Mutating a nanobody against TsaE

The target is the tRNA threonylcarbamoyladenosine biosynthesis protein TsaE from a Parvularculaceae bacterium.

Target sequence: MTDLEIRLRDETETAALGAALAPRLRRGDVVCLSGPLGVGKTTFARGVVATLAGERAPSPTFAMAEAYATPLGPLWHFDLYRLAAAREAIELGIEDALSDICLIEWPERIAAMLPEGALLVRLDADGAGRIARFAGGGDWRARLKGFRESLKEAR

Starting nanobody, numbered sequentially along the chain: QVQLQESGGGSVQPGGSLTLSCAASGYTENVIIMGWFRQAPGKENEGVAAIYAYFNFKTYADSVKGRFTISRDNAKDTVYLRMNSLKPEDTAIYYCASLVYDKRSHRAKYYWGQGTQVTVSS

Co-folded model of the target and the binder:
Amino acid sequence: MTDLEIRLRDETETAALGAALAPRLRRGDVVCLSGPLGVGKTTFARGVVATLAGERAPSPTFAMAEAYATPLGPLWHFDLYRLAAAREAIELGIEDALSDICLIEWPERIAAMLPEGALLVRLDADGAGRIARFAGGGDWRARLKGFRESLKEAR
Amino acid sequence: QVQLQESGGGSVQPGGSLTLSCAASGYTENVIIMGWFRQAPGKENEGVAAIYAYFNFKTYADSVKGRFTISRDNAKDTVYLRMNSLKPEDTAIYYCASLVYDKRSHRAKYYWGQGTQVTVSS
Repeated sequence: MTDLEIRLRDETETAALGAALAPRLRRGDVVCLSGPLGVGKTTFARGVVATLAGERAPSPTFAMAEAYATPLGPLWHFDLYRLAAAREAIELGIEDALSDICLIEWPERIAAMLPEGALLVRLDADGAGRIARFAGGGDWRARLKGFRESLKEAR
Repeated sequence: QVQLQESGGGSVQPGGSLTLSCAASGYTENVIIMGWFRQAPGKENEGVAAIYAYFNFKTYADSVKGRFTISRDNAKDTVYLRMNSLKPEDTAIYYCASLVYDKRSHRAKYYWGQGTQVTVSS
């Protein structure tokens, strides 16, 4: 079930939505980014990263990952598009990273490893723009209600 | 491509007030966030307050909530930080910052002002 739906006119708004989500994140949050190739998952993720990590450079990466220092602890950005098998993720140490803040593109590649309380963000084409749909377990229903209210007041 | 110019800094006694302003110029169409960071001597930069251009969403550091207010004049691309009930701990160089999306690189990038000094002492 979709708890929040936002229309986005261009890639700048996609990045801006990621940036707006960032201050709502806490240590231990896992954000799963799904949708077709090229729809804006990385653009959204980079908006989050820029807001939380600022100009801090990523640390040396594992394959398919970038890590950033933030005031909330480490932030991981995984792009699992080329992941061959879920067991590769275990060997890469993703389980340890899940206790930090994680942004995971193509989360279906590791569905069995994902925490029940993850935030799910689905991006799809919507004419010339995009549409973002948010849903999640745990306390995300309440957190998304607050997020939705702040967005309605702005626009 | 974006240029930021702060003003309004100065010296005040504890409990006093100041208002900082930050004028943005250049190619401001893709600005996502405008806000304020501060750096006290010997300390790391910390975010103070920010306003999100597309959503008019605002954030504040816990240390300034209830005392500082950020606002924006969209017609002039100017952001204000009204600082009330100032404490010696608020003494710092205050930097205006803007997060701008660059469509060519597909990345967001920060632009910074020169900084303006705020000193709170008796």

All structures and binding effects here are computed rather than measured, so they may be mistaken.

If the starting nanobody is given Thr59Ile and Tyr110Ala, it is predicted to bind much less strongly. In this parent sequence, Thr59 in CDR2 rests against the target's Pro23. Tyr110 in CDR3 hydrogen-bonds to the backbone of the target's Ala50 and lies across a loop at Gly54 and Glu55. Alanine can supply neither the bond nor the ring, a plausible cause, but the variant has no reliable placement and the two mutations cannot be judged separately.

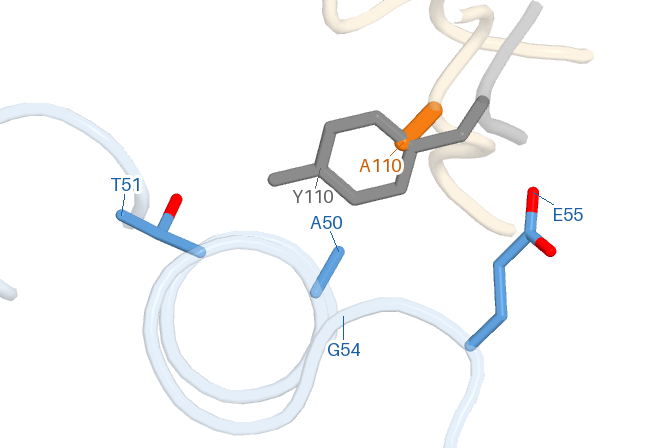
Tyr110Ala near Ala50, Gly54 and Glu55, with the old side chain gray, the new one orange and the target's residues blue. Throughout, dashed lines are the polar contacts of just the one model drawn; the text counts only contacts that most of the models share.

Ile32Val, Tyr52Leu and Arg107Lys together raise a flag for a large predicted affinity loss. Ile32 in CDR1 and Tyr52 in CDR2 cover a run of helical alanines on the target: Ala15, Ala16, Ala19 and Ala20. Alanines leave a shallow, nonpolar surface that smaller side chains may struggle to reach. Arg107 in CDR3 sits beside the target's Arg46, and lysine keeps the same positive charge. No convincing complex emerges.

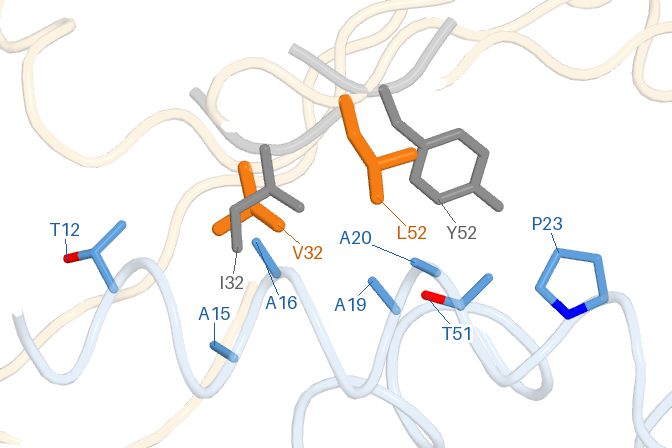
Tyr52Leu and Ile32Val with the target's Ala15, Ala16, Ala19 and Ala20.

The Ser105Lys variant is expected to engage the target less strongly than the parent sequence. Ser105 in CDR3 only grazes the target's Arg46, and the lysine finds no lasting partner, while the binder's Phe57 picks up the target's Ala20. Extra positive charge near an arginine may be unwelcome, but the contacts do not clearly explain the drop.

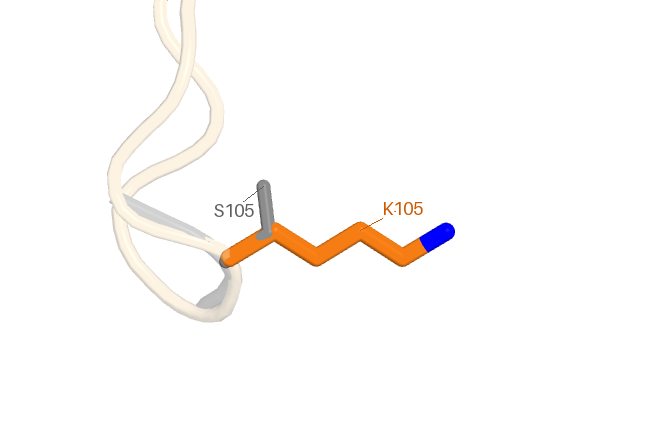
Ser105Lys, with no target residue near enough to draw.

Predicted affinity after Leu99His and Tyr110Gln is sharply reduced. Both CDR3 positions normally meet the target's Ala50, Leu99 through nonpolar contact and Tyr110 through its hydrogen bond. Histidine is more polar than leucine, and glutamine can hydrogen-bond but has no broad ring to lay on the neighboring loop. Either change could account for the uncertain binding position.

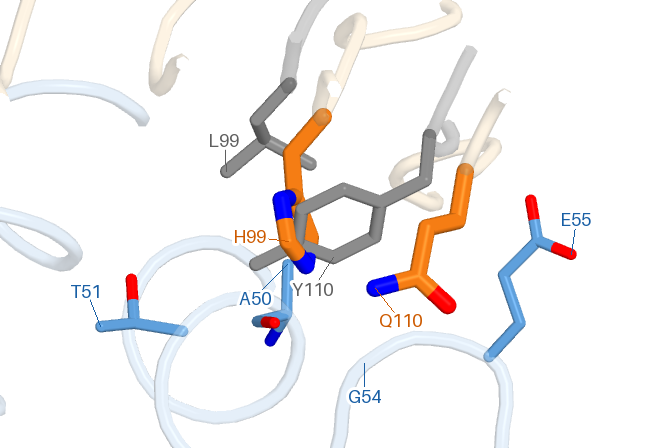
Tyr110Gln and Leu99His with the target's Ala50, Thr51, Gly54 and Glu55.

If the binder takes on Asn30Tyr, Phe55Tyr and Lys103Asn, it is expected to bind far more weakly. Asn30 in CDR1 hydrogen-bonds to the target's Thr12, and Lys103 in CDR3 forms a salt bridge with its Asp10. Phe55 in CDR2 nestles among the target's Ala16, Leu17, Ala20, Leu151 and Arg155. The design enlarges one polar contact residue, removes a charge pair and adds a hydroxyl in a mostly oily pocket. Without a dependable structure, their shares in the loss are unknown.

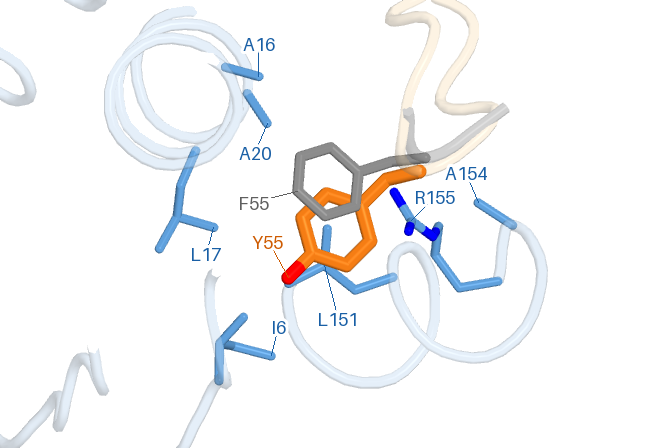
Phe55Tyr laid onto the earlier design's pose, among the target's Ala16, Leu17, Ala20, Leu151 and Arg155.

Tyr110Thr is flagged for a steep fall in predicted affinity. This mutation comes alone, and it is enough to leave the nanobody without a settled position. Threonine keeps a hydroxyl but holds it close to the main chain, so it probably cannot both reach the target's Ala50 backbone and cover Gly54 and Glu55.

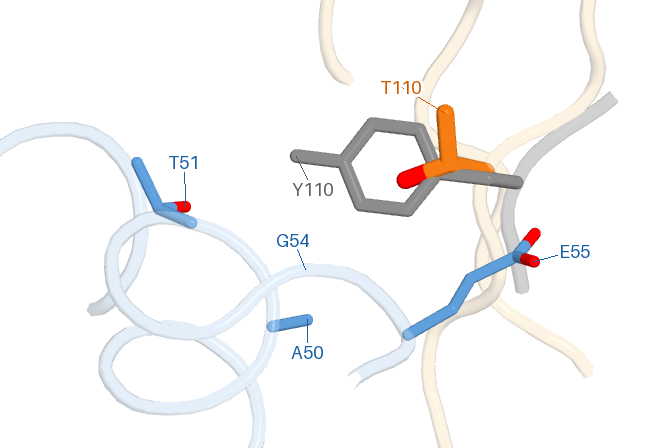
Tyr110Thr beside the target's Ala50, Gly54 and Glu55.

The Ala108Phe variant is predicted to engage the target more strongly than the parent sequence. Ala108 in CDR3 merely brushes the target's Ala50, whereas phenylalanine reaches Ala15, Arg46, Gly47 and Ala50, bridging helical surfaces. The small alanine and glycine residues seem to leave a hollow that the ring fills. The gain comes even though the binder's Asn30 loses its hold on Thr12 and its His106 loses a backbone hydrogen bond to Arg46. This design becomes the parent sequence.

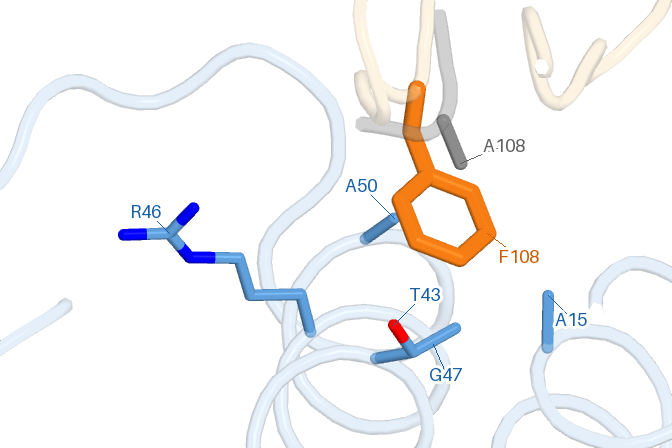
Ala108Phe among the target's Ala15, Thr43, Arg46, Gly47 and Ala50.

Computed affinity after Tyr52His and Phe57Leu is improved. In CDR2, Tyr52 touches the target's Ala19, Ala20 and Pro23, while the histidine keeps only Ala20. Position 57 stays on the target's Ser150 and trades Pro23 for Ala20. Smaller side chains may let the loop sit more comfortably against the helix, although the contacts offer no clear explanation and neither mutation is tested alone. Both join the parent sequence.

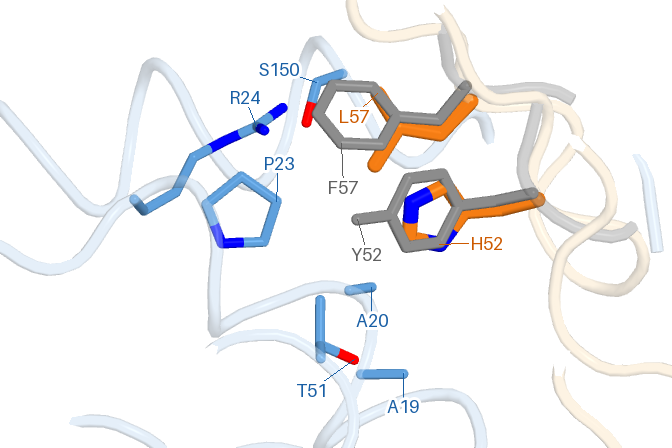
Tyr52His and Phe57Leu near the target's Ala19, Ala20, Pro23 and Ser150.

If Leu99Arg is introduced, the binder is predicted to bind much less strongly. Leucine gives the target's Ala50 a compact, nonpolar partner. Arginine is long and charged, costly to shield from water, and here it would lie in the neighborhood of the target's Arg46. That mismatch may be why this single mutation leaves no trustworthy complex.

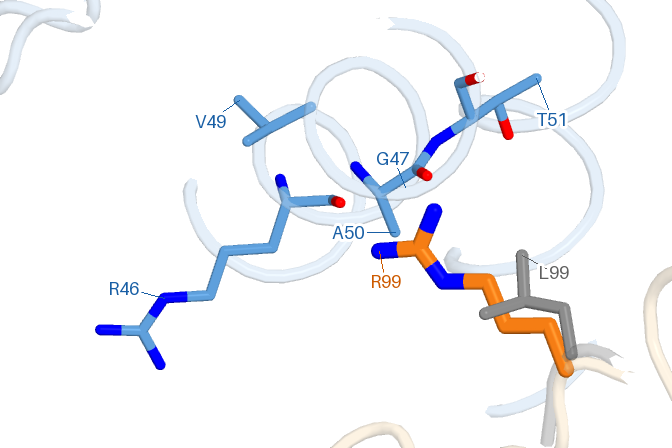
Leu99Arg laid onto the earlier design's pose, near the target's Arg46, Ala50 and Thr51.

Ile33Gln, Phe55Ile and Tyr101Thr draw a flag for a major predicted affinity loss. Ile33 in CDR1 lightly contacts the target's Ala19 and Thr51, and Phe55 occupies the pocket by Leu17 and Leu151. Tyr101 in CDR3 hydrogen-bonds to the target's Glu11 and also leans on Thr12, Ala15 and Thr43. Shrinking both aromatic residues likely removes much of the fit, but the variant cannot be placed well enough to tell.

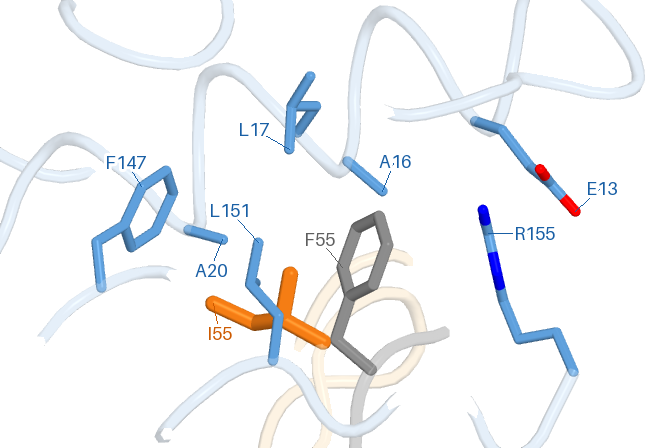
Phe55Ile laid onto the earlier design's pose, among the target's Ala16, Leu17, Ala20 and Leu151.

The variant with Asn30Ser, Asn56Gly and Tyr110Trp is expected to engage the target more strongly than the parent sequence. Tryptophan preserves the hydrogen bond to the target's Ala50 backbone and lays a larger ring system over Gly54 and Glu55. Ser30 makes a firmer contact with Thr12, which the asparagine only skims. Gly56 in CDR2 just reaches the target's Ala154, where Asn56 has no consistent contact, and the binder's Leu57 shifts from Ala20 to Leu151. Any of these changes could help, and all three mutations pass into the parent sequence.

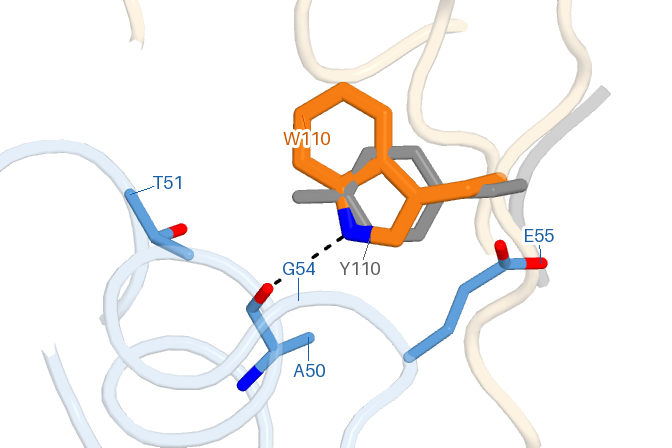
Tyr110Trp with the target's Ala50, Thr51, Gly54 and Glu55.

Modelled affinity after Ile32Val and Gly56Ala is greatly reduced. Valine still touches the target's Ala16, and the new alanine presses more closely on Ala154 than glycine does. However, the binder's Leu57 leaves Ser150 and Leu151 and returns to Ala20. The added methyl at position 56 may nudge CDR2 out of place, or the shorter valine may fit less snugly. The contact changes look modest for so large a drop.

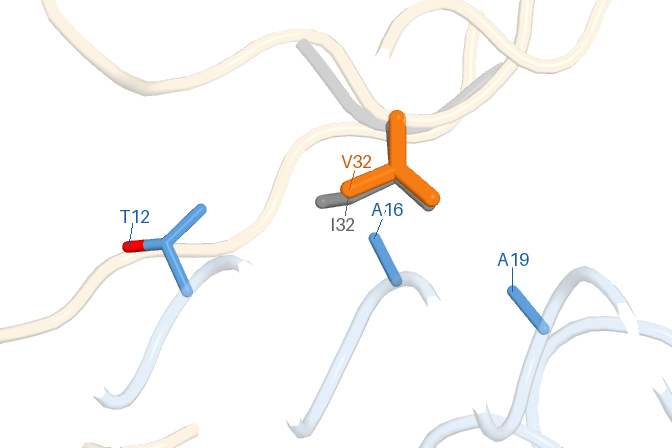
Ile32Val near the target's Thr12, Ala16 and Ala19.

If the binder carries Asp102Asn, His106Lys and Phe108Asp, all in CDR3, it is expected to bind far less strongly. Asp102 has no regular partner on the target, while His106 hydrogen-bonds to Glu11. Lysine could in principle pair with that glutamate, and aspartate with the target's Arg46, yet no credible complex appears. Putting a short, charged side chain into the hollow that Phe108 fills is a likely problem, though this design does not isolate it.

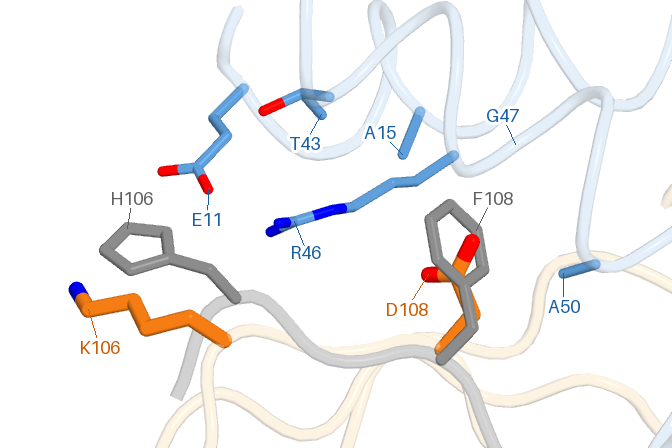
Phe108Asp and His106Lys laid onto the earlier design's pose, near the target's Glu11, Ala15, Arg46 and Ala50.

The flag on Phe55Tyr, Thr59Asn and His106Tyr is a large predicted affinity loss. Tyr55 stays in its pocket and gains a hydrogen bond to the backbone of the target's Glu13, but loses Arg155. Asn59 still meets Pro23, and the binder's His52 gains a hydrogen bond to the Ala19 backbone. Tyr106 touches the target's Glu11 without the bond that histidine makes. The new hydrogen bonds may not repay that loss, or the cost of burying a hydroxyl among leucines.

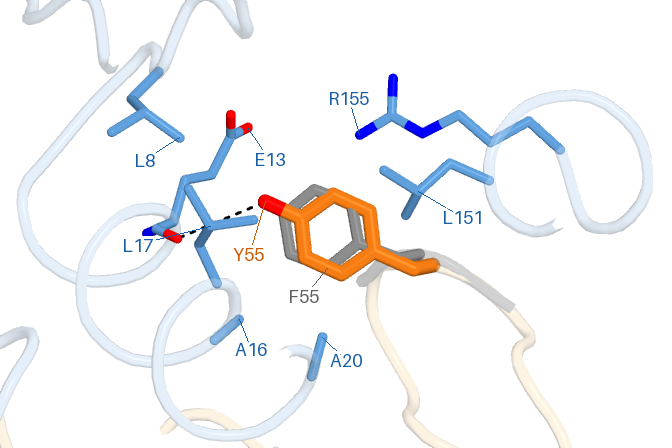
Phe55Tyr with the target's Glu13, Ala16, Leu17, Ala20 and Leu151.

The variant combining Tyr54Glu, Leu99Ser and Phe108Met is predicted to engage the target much more weakly than the parent sequence. Tyr54 in CDR2 lies on the target's Thr12, Glu13 and Ala16, so glutamate would put one negative charge beside another. Serine withdraws nonpolar bulk from the target's Ala50, and methionine swaps a rigid ring for a flexible chain. Each is a possible reason why the binding position becomes unclear.

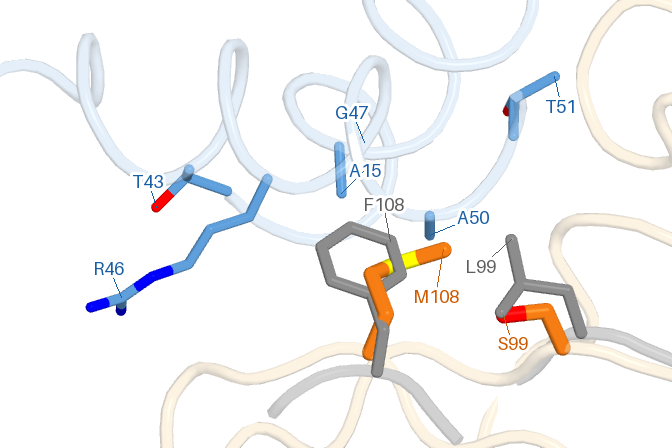
Phe108Met and Leu99Ser near the target's Ala15, Arg46, Gly47 and Ala50.

Expected affinity after Leu99Ile, Tyr101Glu and Phe108Val is far lower. Glutamate at position 101 would face the target's Glu11, replacing a hydrogen bond with likely repulsion. Valine is probably too short to span Ala15 and Ala50 as Phe108 does, and isoleucine changes the shape presented to Ala50. The variant lacks a reliable structure, so the effect of the mild change at position 99 stays unknown.

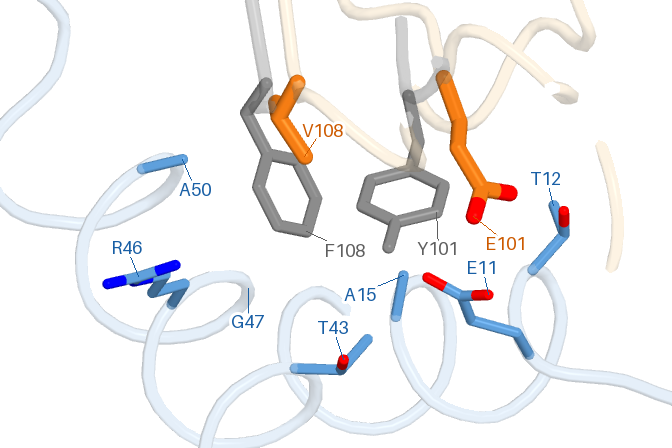
Phe108Val and Tyr101Glu laid onto the earlier design's pose, near the target's Glu11, Thr12, Ala15 and Ala50.

If the binder receives Ile32Asn and Trp110Leu, it is predicted to bind much less strongly. Asparagine offers a polar amide to the target's nonpolar Ala16. Leucine is hydrophobic, but it has neither tryptophan's flat face for Gly54 and Glu55 nor a side-chain donor for the Ala50 backbone. The complex is again too uncertain to separate the two effects.

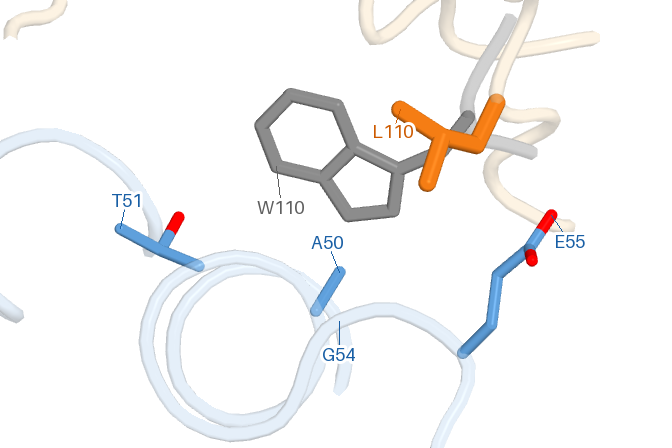
Trp110Leu beside the target's Ala50, Gly54 and Glu55.

The best design overall carries Asn30Ser, Tyr52His, Asn56Gly, Phe57Leu, Ala108Phe and Tyr110Trp. It is predicted to bind far better than the starting nanobody, with a confidently modelled interface.

Final sequence: QVQLQESGGGSVQPGGSLTLSCAASGYTESVIIMGWFRQAPGKENEGVAAIHAYFGLKTYADSVKGRFTISRDNAKDTVYLRMNSLKPEDTAIYYCASLVYDKRSHRFKWYWGQGTQVTVSS

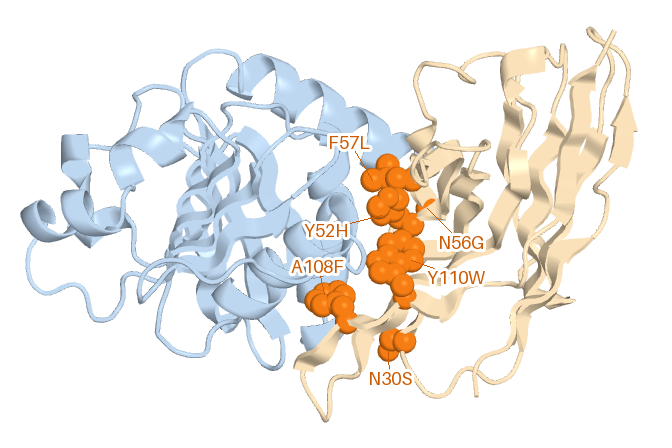
The whole final complex, with the target pale blue, the binder pale orange and the side chains that differ from the start as orange spheres.

For this target, the predictions favor large, flat side chains over a helical surface rich in small residues. The clearest evidence comes from single mutations in CDR3. Position 108 benefits from phenylalanine between the target's Ala15, Gly47 and Ala50. Position 110 appears to need an aromatic hydrogen-bond donor, tyrosine or tryptophan, to reach the Ala50 backbone and cover the adjacent loop. Position 99 is well served by leucine and poorly by arginine.

The other preferences are less certain because those mutations come in groups. The favored design keeps Phe55 in the pocket by the target's Leu17 and Leu151, Tyr54 and Ile32 against Ala16, and Tyr101 and His106 hydrogen-bonded to Glu11. Its framework Trp112, never varied, hydrogen-bonds to the target's Glu55. Smaller residues suit the remaining changed positions: Ser30 by Thr12, His52 by Pro23, and Gly56 next to Leu57, which meets Ser150 and Leu151.

The predictions argue against replacing the rings at positions 55, 101, 108 and 110 with nonaromatic side chains, and against adding polar groups to the nonpolar contacts. They also suggest avoiding new positive charge near the target's Arg46 and negative charge near its Glu11 and Glu13.